User: A phenylalanine sits in a loop of a Pseudonocardiaceae beta/gamma crystallin, with a nanobody's CDR3 gathered around it. What makes a better binder here?

Target: MKSSFRSVVRGVAISSALGAALVLGQAGIAQAATPGVFKLCSGGNFDSFATFTERGGFSTFVVRRGTCQSFKYGGNHAERVDIKVANSDRYIGSLSYDGRVGANVRTVNGPSFYTF

Starting nanobody: EVQLVESGGGLVQAGGSLRLSCAASGRISDHLIMGWFRQAPGKERTFVARIYMDYSYTYYADSVKGRFTISRDNAKNTVYLQMNSLKPEDTAIYYCAALVFYEDEEPKYYWGQGTQVTVSS

A model of the two together, with the target as the first chain:
């Protein structure tokens, strides 16, 4: 079971349902996201970070291109998270992060991002 | 815990320059964001500039771009704000802030006590 946001390439809020492979439905091993964890992977030719707008505006530290970082930020409700280009503070888009489920985010050239 | 010590405020004529310093001490981590906010009389505290201490990425409020420069000295866990071409509207208490990341817990904010900058006509 995947939640889905559909993607648009031009810097509006974008997410897409990429099937994590497998399986497992009967057991639920297929879930990629981990409750309480926000994972950010910088998959484009830029470093990225995320800002948690309802938490006093704090942000992640910079996630370097070609790497992933997981942030154990918890949470118990859906909240807005903004995804940005690190070296310019350029807004890429937003997602709804719910710490009861977690989220995995990968940025890509565009700039854009998707959840996985 | 982390302590932040600001210095360098003062009175300066419009068009002049000042340099603020802020040194962080205490339980510092490898990932540290430091920056400056300001509060004019009767107004809310607003963002001025920040720097990611481990990567040197810098960010500025639009009202100060091109006039203010934030920089770092990681050996001293110190951040500087060079303020050039000062205007009367830059008059405020300037606060140093730090966001410190600790393993397996939420990051924590720390604030300095502020330093007054007054720009006269």
């Amino acid at each position: 079971m995947k939640s889905s946001f559909r993607s648009v390439v031009r810097g509006v809020a974008i997410s897409s349902a990429l099937g994590a492979a497998l399986v497992l439905g009967q057991a639920g091993i297929a879930q990629a996201a981990t409750p309480g964890v926000f994972k950010l992977c910088s998959g484009g030719n830029f470093d990225s970070f995320a800002t948690f707008t309802e938490r006093g505006g704090f942000s992640t530290f910079v996630v370097r291109r070609g790497t992933c970082q997981s942030f154990k930020y918890g949470g118990n409700h859906a909240e807005r998270v903004d995804i940005k280009v690190a070296n310019s503070d350029r807004y890429i888009g937003s997602l709804s992060y719910d710490g009861r489920v977690g989220a995995n985010v990968r940025t890509v050239n565009g700039p854009s991002f998707y959840t996985f | 815990e982390v302590q932040l010590v600001e210095s360098g405020g003062g009175l300066v004529q419009a068009g002049g320059s000042l340099r603020l310093s802020c040194a962080a001490s205490g339980r510092i981590s490898d990932h540290l964001i430091m920056g400056w906010f300001r509060q004019a009389p009767g107004k809310e505290r607003t963002f001025v500039a920040r720097i990611y201490m481990d990567y040197s990425y810098t960010y500025y409020a639009d009202s100060v771009k091109g006039r203010f420069t934030i920089s770092r000295d990681n050996a001293k866990n110190t951040v500087y704000l060079q303020m050039n071409s000062l205007k009367p509207e830059d008059t405020a208490i300037y606060y140093c802030a730090a966001l410190v990341f600790y393993e397996d817990e939420e990051p924590k904010y720390y604030w300095g006590q502020g330093t007054q900058v007054t720009v006269s006509s």

Advisor: That is target F58. Nearby, the binder's CDR2 tyrosines cover target F49, V62 and A86. Numbering runs sequentially along each chain, without an antibody scheme. All structures and binding outcomes here are computer predictions, not measurements.

User: What does Y59I/Y109R do?

Advisor: Binder Y59 touches target F49, A86 and D89, hydrogen-bonding to the A86 backbone, while binder Y109 rests on target F58. Predicted affinity holds about level, so the starting design stays. Isoleucine keeps only F49 and arginine keeps F58. New hydrogen bonds, from binder R50 and Y55 to target G57 and D47 respectively, may offset the losses.

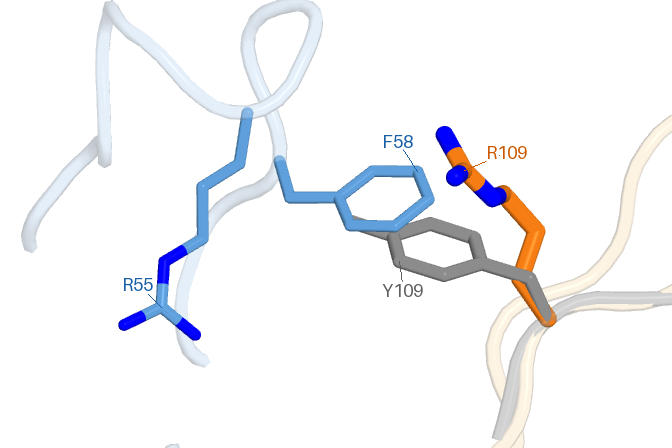
Y109R near target R55 and F58, with the old side chain overlaid in gray, the new in orange and the target in blue. Each close-up shows one of several predicted models, with close polar atoms joined by dashes; only those that persist from model to model count as bonds in the text.

User: And H31M/I33S, in CDR1?

Advisor: Binder H31 lies against target F61, and I33 grazes target S59 and T60. Predicted affinity falls sharply, and no reliable bound arrangement emerges to show which change is responsible.

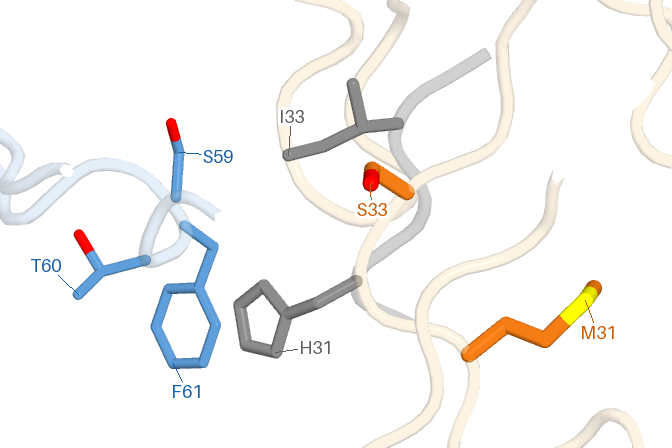
H31M/I33S beside target S59, T60 and F61.

User: What about Y52F/Y57F, in CDR2?

Advisor: Y52 hydrogen-bonds to target S59 and touches F61 and V62; Y57 hydrogen-bonds to target D47 and touches V62, A86 and N87. Removing both hydroxyls is predicted to improve binding, making this the best design so far. Both rings now reach target F49, and binder Y55 takes over the bond to D47. This hydrophobic patch may prefer plain rings, though neither change is isolated.

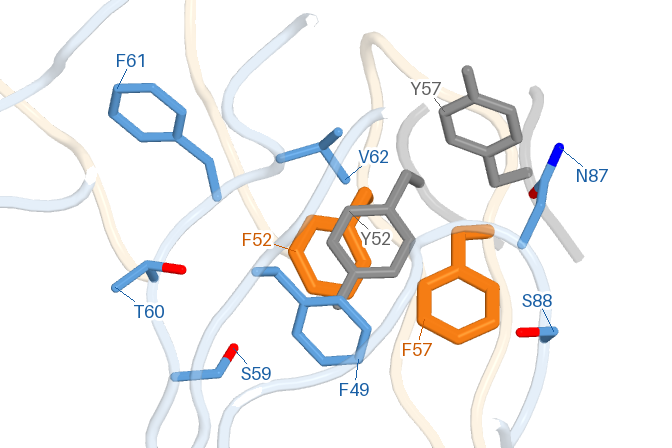
Y52F/Y57F among target F49, F61, V62 and N87.

User: From there, I33T/F52Y?

Advisor: I33 skims target S59 to F61, while F52 sits against target F49, F61 and V62. Predicted affinity falls steeply, with no dependable pose. The starting design accommodates Y52, so I33T or the combination may be at fault.

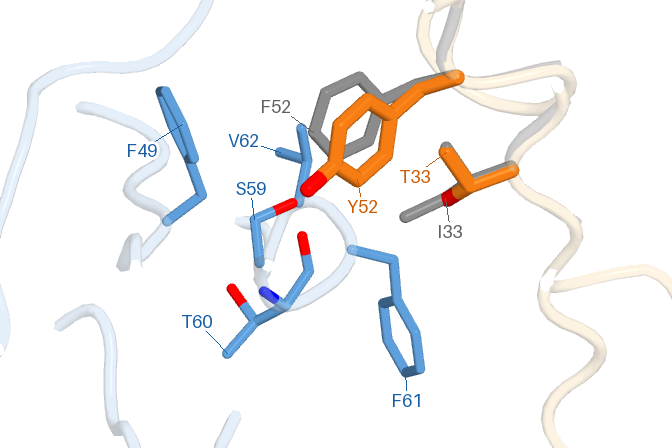
I33T/F52Y overlaid on the earlier pose, near target F49, S59 and V62.

User: How does Y55G/F57Y fare?

Advisor: Y55 hydrogen-bonds to target D47 and touches V62, R64, A86 and N87; F57 meets target F49 and N87. The pair is predicted to impair binding severely, leaving the binder's placement uncertain. Glycine removes a well-connected ring, which is the likelier cause.

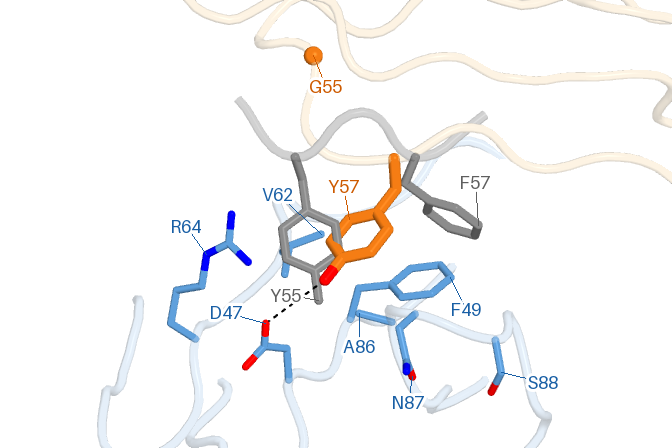
Y55G/F57Y near target D47, F49, R64 and N87.

User: What happens with F57D/L99Q?

Advisor: F57 contacts target F49 and N87, and L99, in CDR3, leans on target F58. Predicted affinity rises greatly, and both changes carry forward. Aspartate hydrogen-bonds to the target backbone at N87, and glutamine does so at S59 while keeping F58. Binder W111 also reaches F58, though F101 leaves target Y73. Pairing with exposed loop backbone plausibly helps, but the credit cannot be divided.

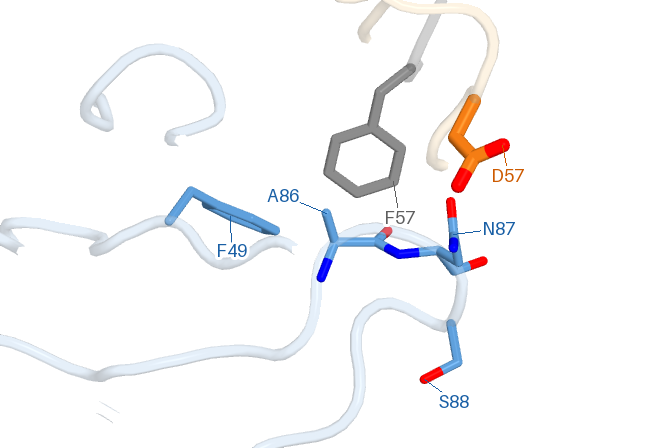
F57D beside target F49, A86 and N87.

User: And F52A/D104N?

Advisor: F52 covers target F49 and V62, and the backbone of D104, in CDR3, hydrogen-bonds to target K72. Predicted affinity falls. Alanine makes no lasting contact and asparagine only brushes K72, although binder F37 gains target F58. Lost aromatic packing probably matters.

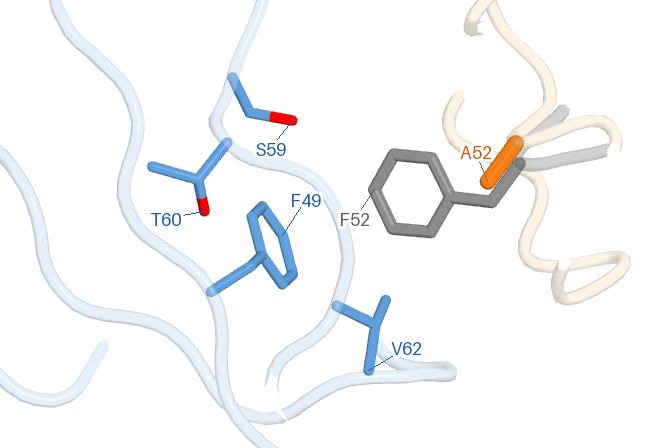
F52A near target F49 and V62.

User: What of E105T/Y109R?

Advisor: E105 grazes target K72, and Y109 rests on target F58. This variant is predicted to impair binding. Threonine still grazes K72; arginine keeps F58 and bonds to the target G56 backbone, while binder W111 loses F58. Removing a negative charge near the lysine may be the cost.

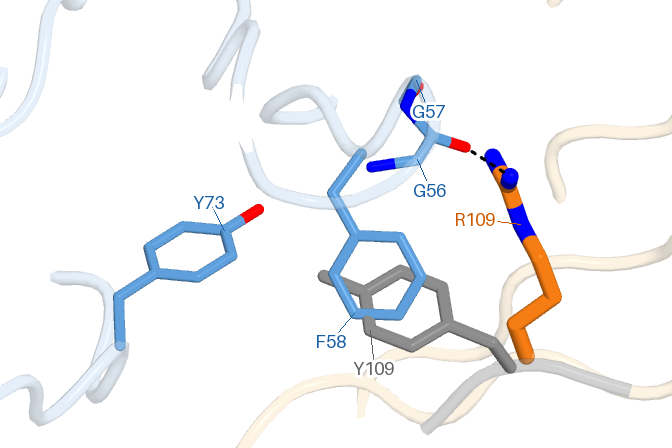
Y109R with target G56, F58 and Y73.

User: How about E105V/P107Y?

Advisor: E105 lies at the edge of target K72, and P107 sits on target Y73. There is a large fall in predicted affinity, without a trustworthy pose. Trading rigid proline for bulky tyrosine could reshape CDR3, and the acid disappears too.

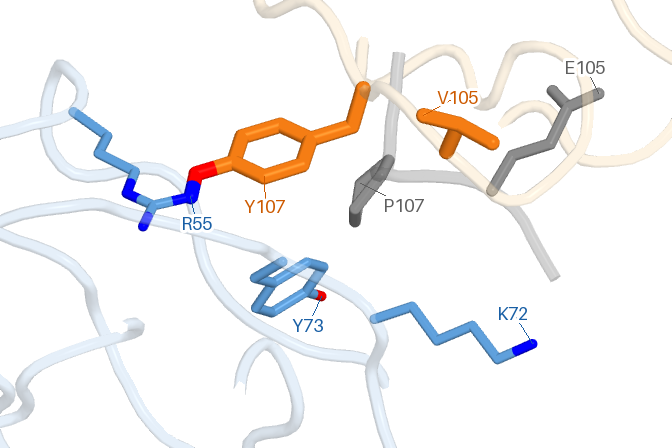
E105V/P107Y beside target K72 and Y73.

User: And D54E/Y109F?

Advisor: The backbone of D54, in CDR2, hydrogen-bonds to target R64; Y109 touches target F58. These conservative changes are predicted to impair binding greatly. Phenylalanine keeps F58, but glutamate has no stable contact, and binder Y55 loses target D47 and A86. The longer acid may disturb the CDR2 turn.

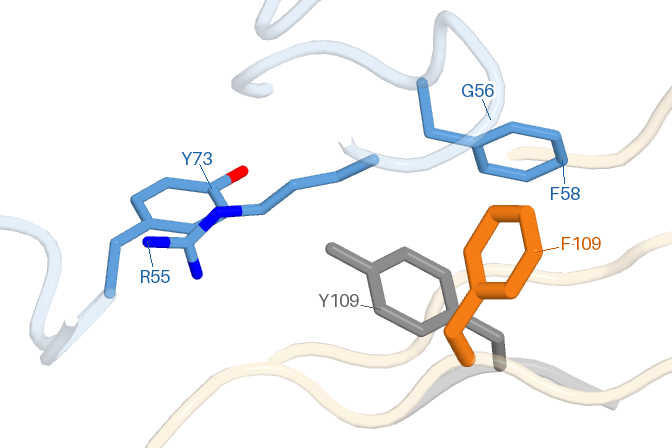
Y109F near target G56, F58 and Y73.

User: What does D54E/Q99H give?

Advisor: D54 bonds to target R64, while Q99 meets target F58 and the S59 backbone. Predicted affinity falls far below that of the best design so far. Histidine keeps those contacts and adds target Y73, but the binder shifts, with E54 disengaged and Y55 again losing target D47 and A86. The repeated pattern implicates D54E.

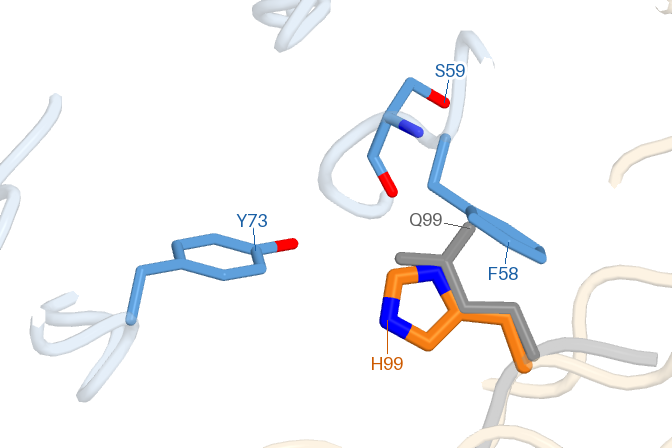
Q99H with target F58, S59 and Y73.

User: And D104N/Y109R?

Advisor: D104 bonds through its backbone to target K72, and Y109 lies on target F58. Predicted affinity is essentially unchanged, so neither change is kept. Asparagine preserves the backbone bond, which needs no charge. Arginine adds a bond to target G56, perhaps balancing binder W111's departure from F58.

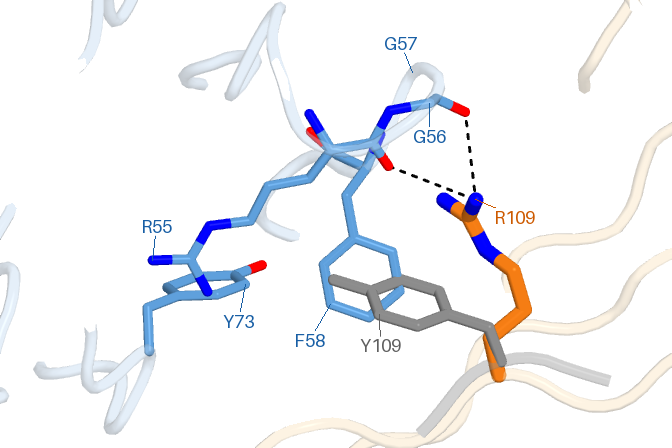
Y109R beside target R55, G56 and F58.

User: What about F52N/Y55R?

Advisor: F52 touches target F49 and V62; Y55 hydrogen-bonds to target D47 and N87 amid V62, R64 and A86. Predicted affinity falls heavily, and no convincing complex forms. Replacing both rings with polar side chains probably strips away CDR2's packing, and target R64 may repel the arginine.

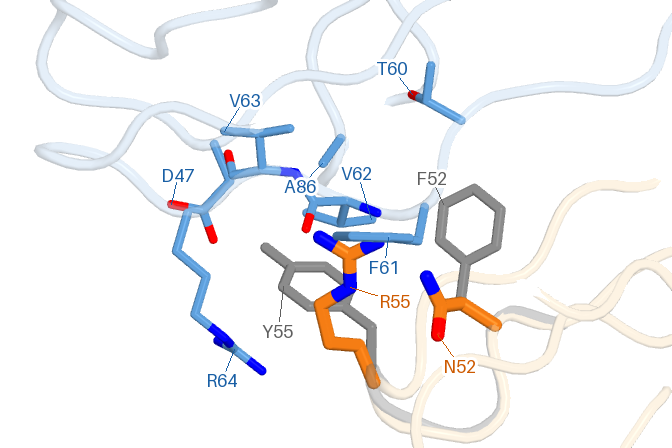
F52N/Y55R overlaid on the earlier pose, near target D47, V62 and R64.

User: How does D104E/E106Q do?

Advisor: D104 has its backbone bond to target K72, and E106 lies against target Y73. The changes are predicted to impair binding. Binder E104 adds a salt bridge to K72, but Q106 only skims the surface and W111 loses target F58. The lost packing may outweigh an exposed salt bridge.

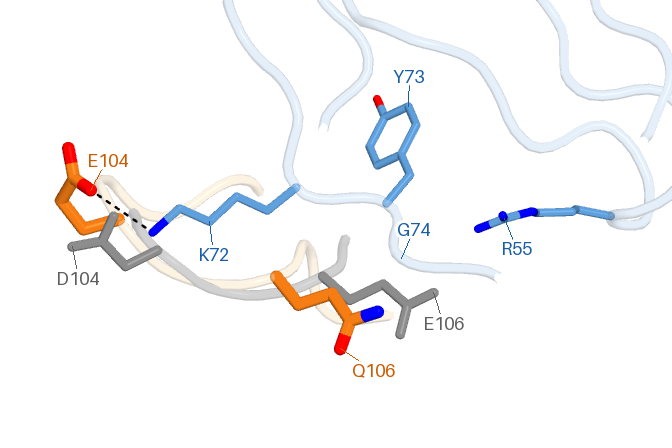
D104E/E106Q near target K72, Y73 and G74.

User: And S56D/Y109R?

Advisor: S56, in CDR2, has no consistent contact, and Y109 rests on target F58. Predicted affinity rises, giving a new best design so far. Aspartate just brushes target N87. Arginine keeps F58 and hydrogen-bonds to the target backbone at R55 and G56, while binder W111 leaves F58. Arginine suits backbone carbonyls, yet Y109R brings no gain in its other pairings, so S56D or the combination probably matters.

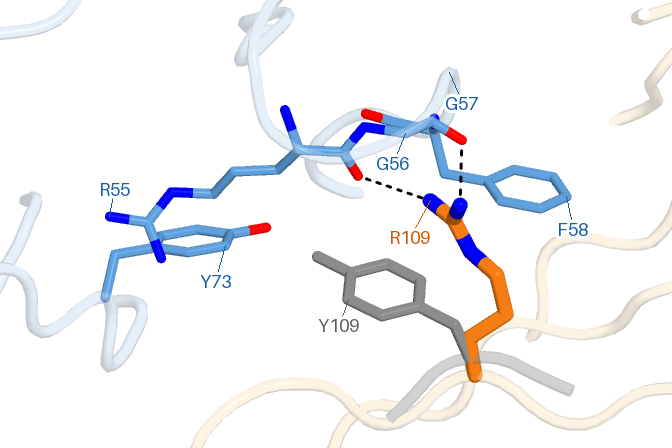
Y109R among target R55, G56, G57 and F58.

User: What happens with F52L/E105L?

Advisor: F52 covers target F49 and V62, and E105 lightly touches target K72. Predicted affinity falls sharply, with no settled pose. Leucine may be a poor substitute for a flat ring, though losing the acid could also contribute.

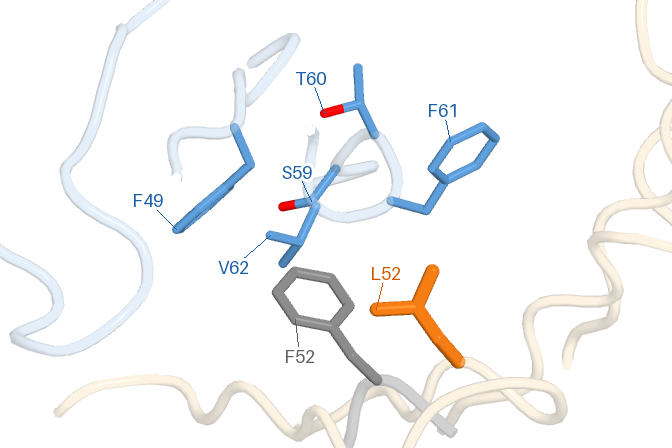
F52L beside target F49, F61 and V62.

User: And R50Y/E106R?

Advisor: R50, in CDR2, grazes target F49 and F58, while E106 now lies against target K72. This is predicted to impair binding severely. No reliable contacts are available to explain it, but reversing a charge beside lysine could cause repulsion.

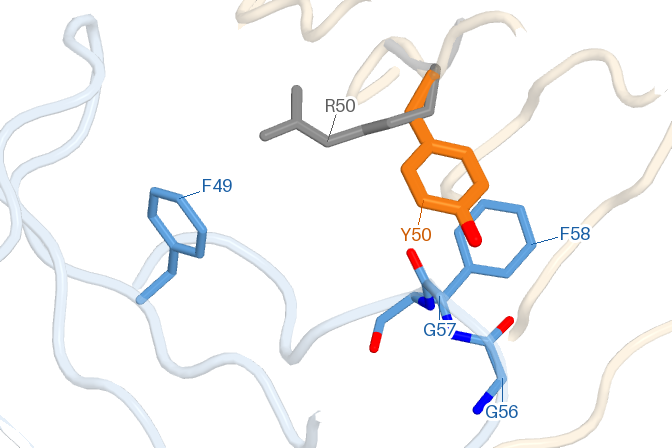
R50Y overlaid on the earlier pose, near target F49 and F58.

User: Which design comes out best overall?

Advisor: The one carrying Y52F/S56D/Y57D/L99Q/Y109R, with a confidently modelled interface and predicted affinity far above the start.

Its sequence: EVQLVESGGGLVQAGGSLRLSCAASGRISDHLIMGWFRQAPGKERTFVARIFMDYDDTYYADSVKGRFTISRDNAKNTVYLQMNSLKPEDTAIYYCAAQVFYEDEEPKRYWGQGTQVTVSS

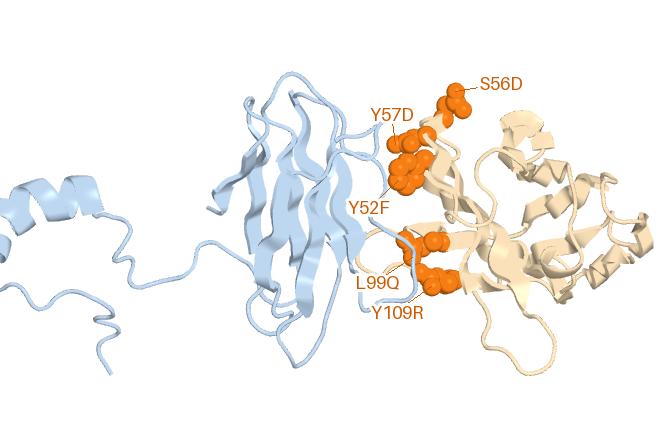
The final complex, with the target pale blue, the binder pale orange and side chains that differ from the start as orange spheres.

User: So what does this target want from a binder?

Advisor: The predictions favor surrounding target F58, here with binder I33, F37, A97, Q99 and R109, while binder F101 covers target T60, F61 and F71. In CDR2 they favor phenylalanine at 52 against target F49 and V62, and tyrosine at 55 bonding to target D47 and N87. Around that packing, they favor polar side chains that reach the target's loop backbone: aspartate at 57, glutamine at 99 and, alongside D56, arginine at 109.

They disfavor removing the rings at binder 52 and 55, lengthening D54, making I33 small and polar, replacing P107, or giving up the acids E105 and E106 near target K72. Because every variant pairs two changes, each single-position preference remains an inference.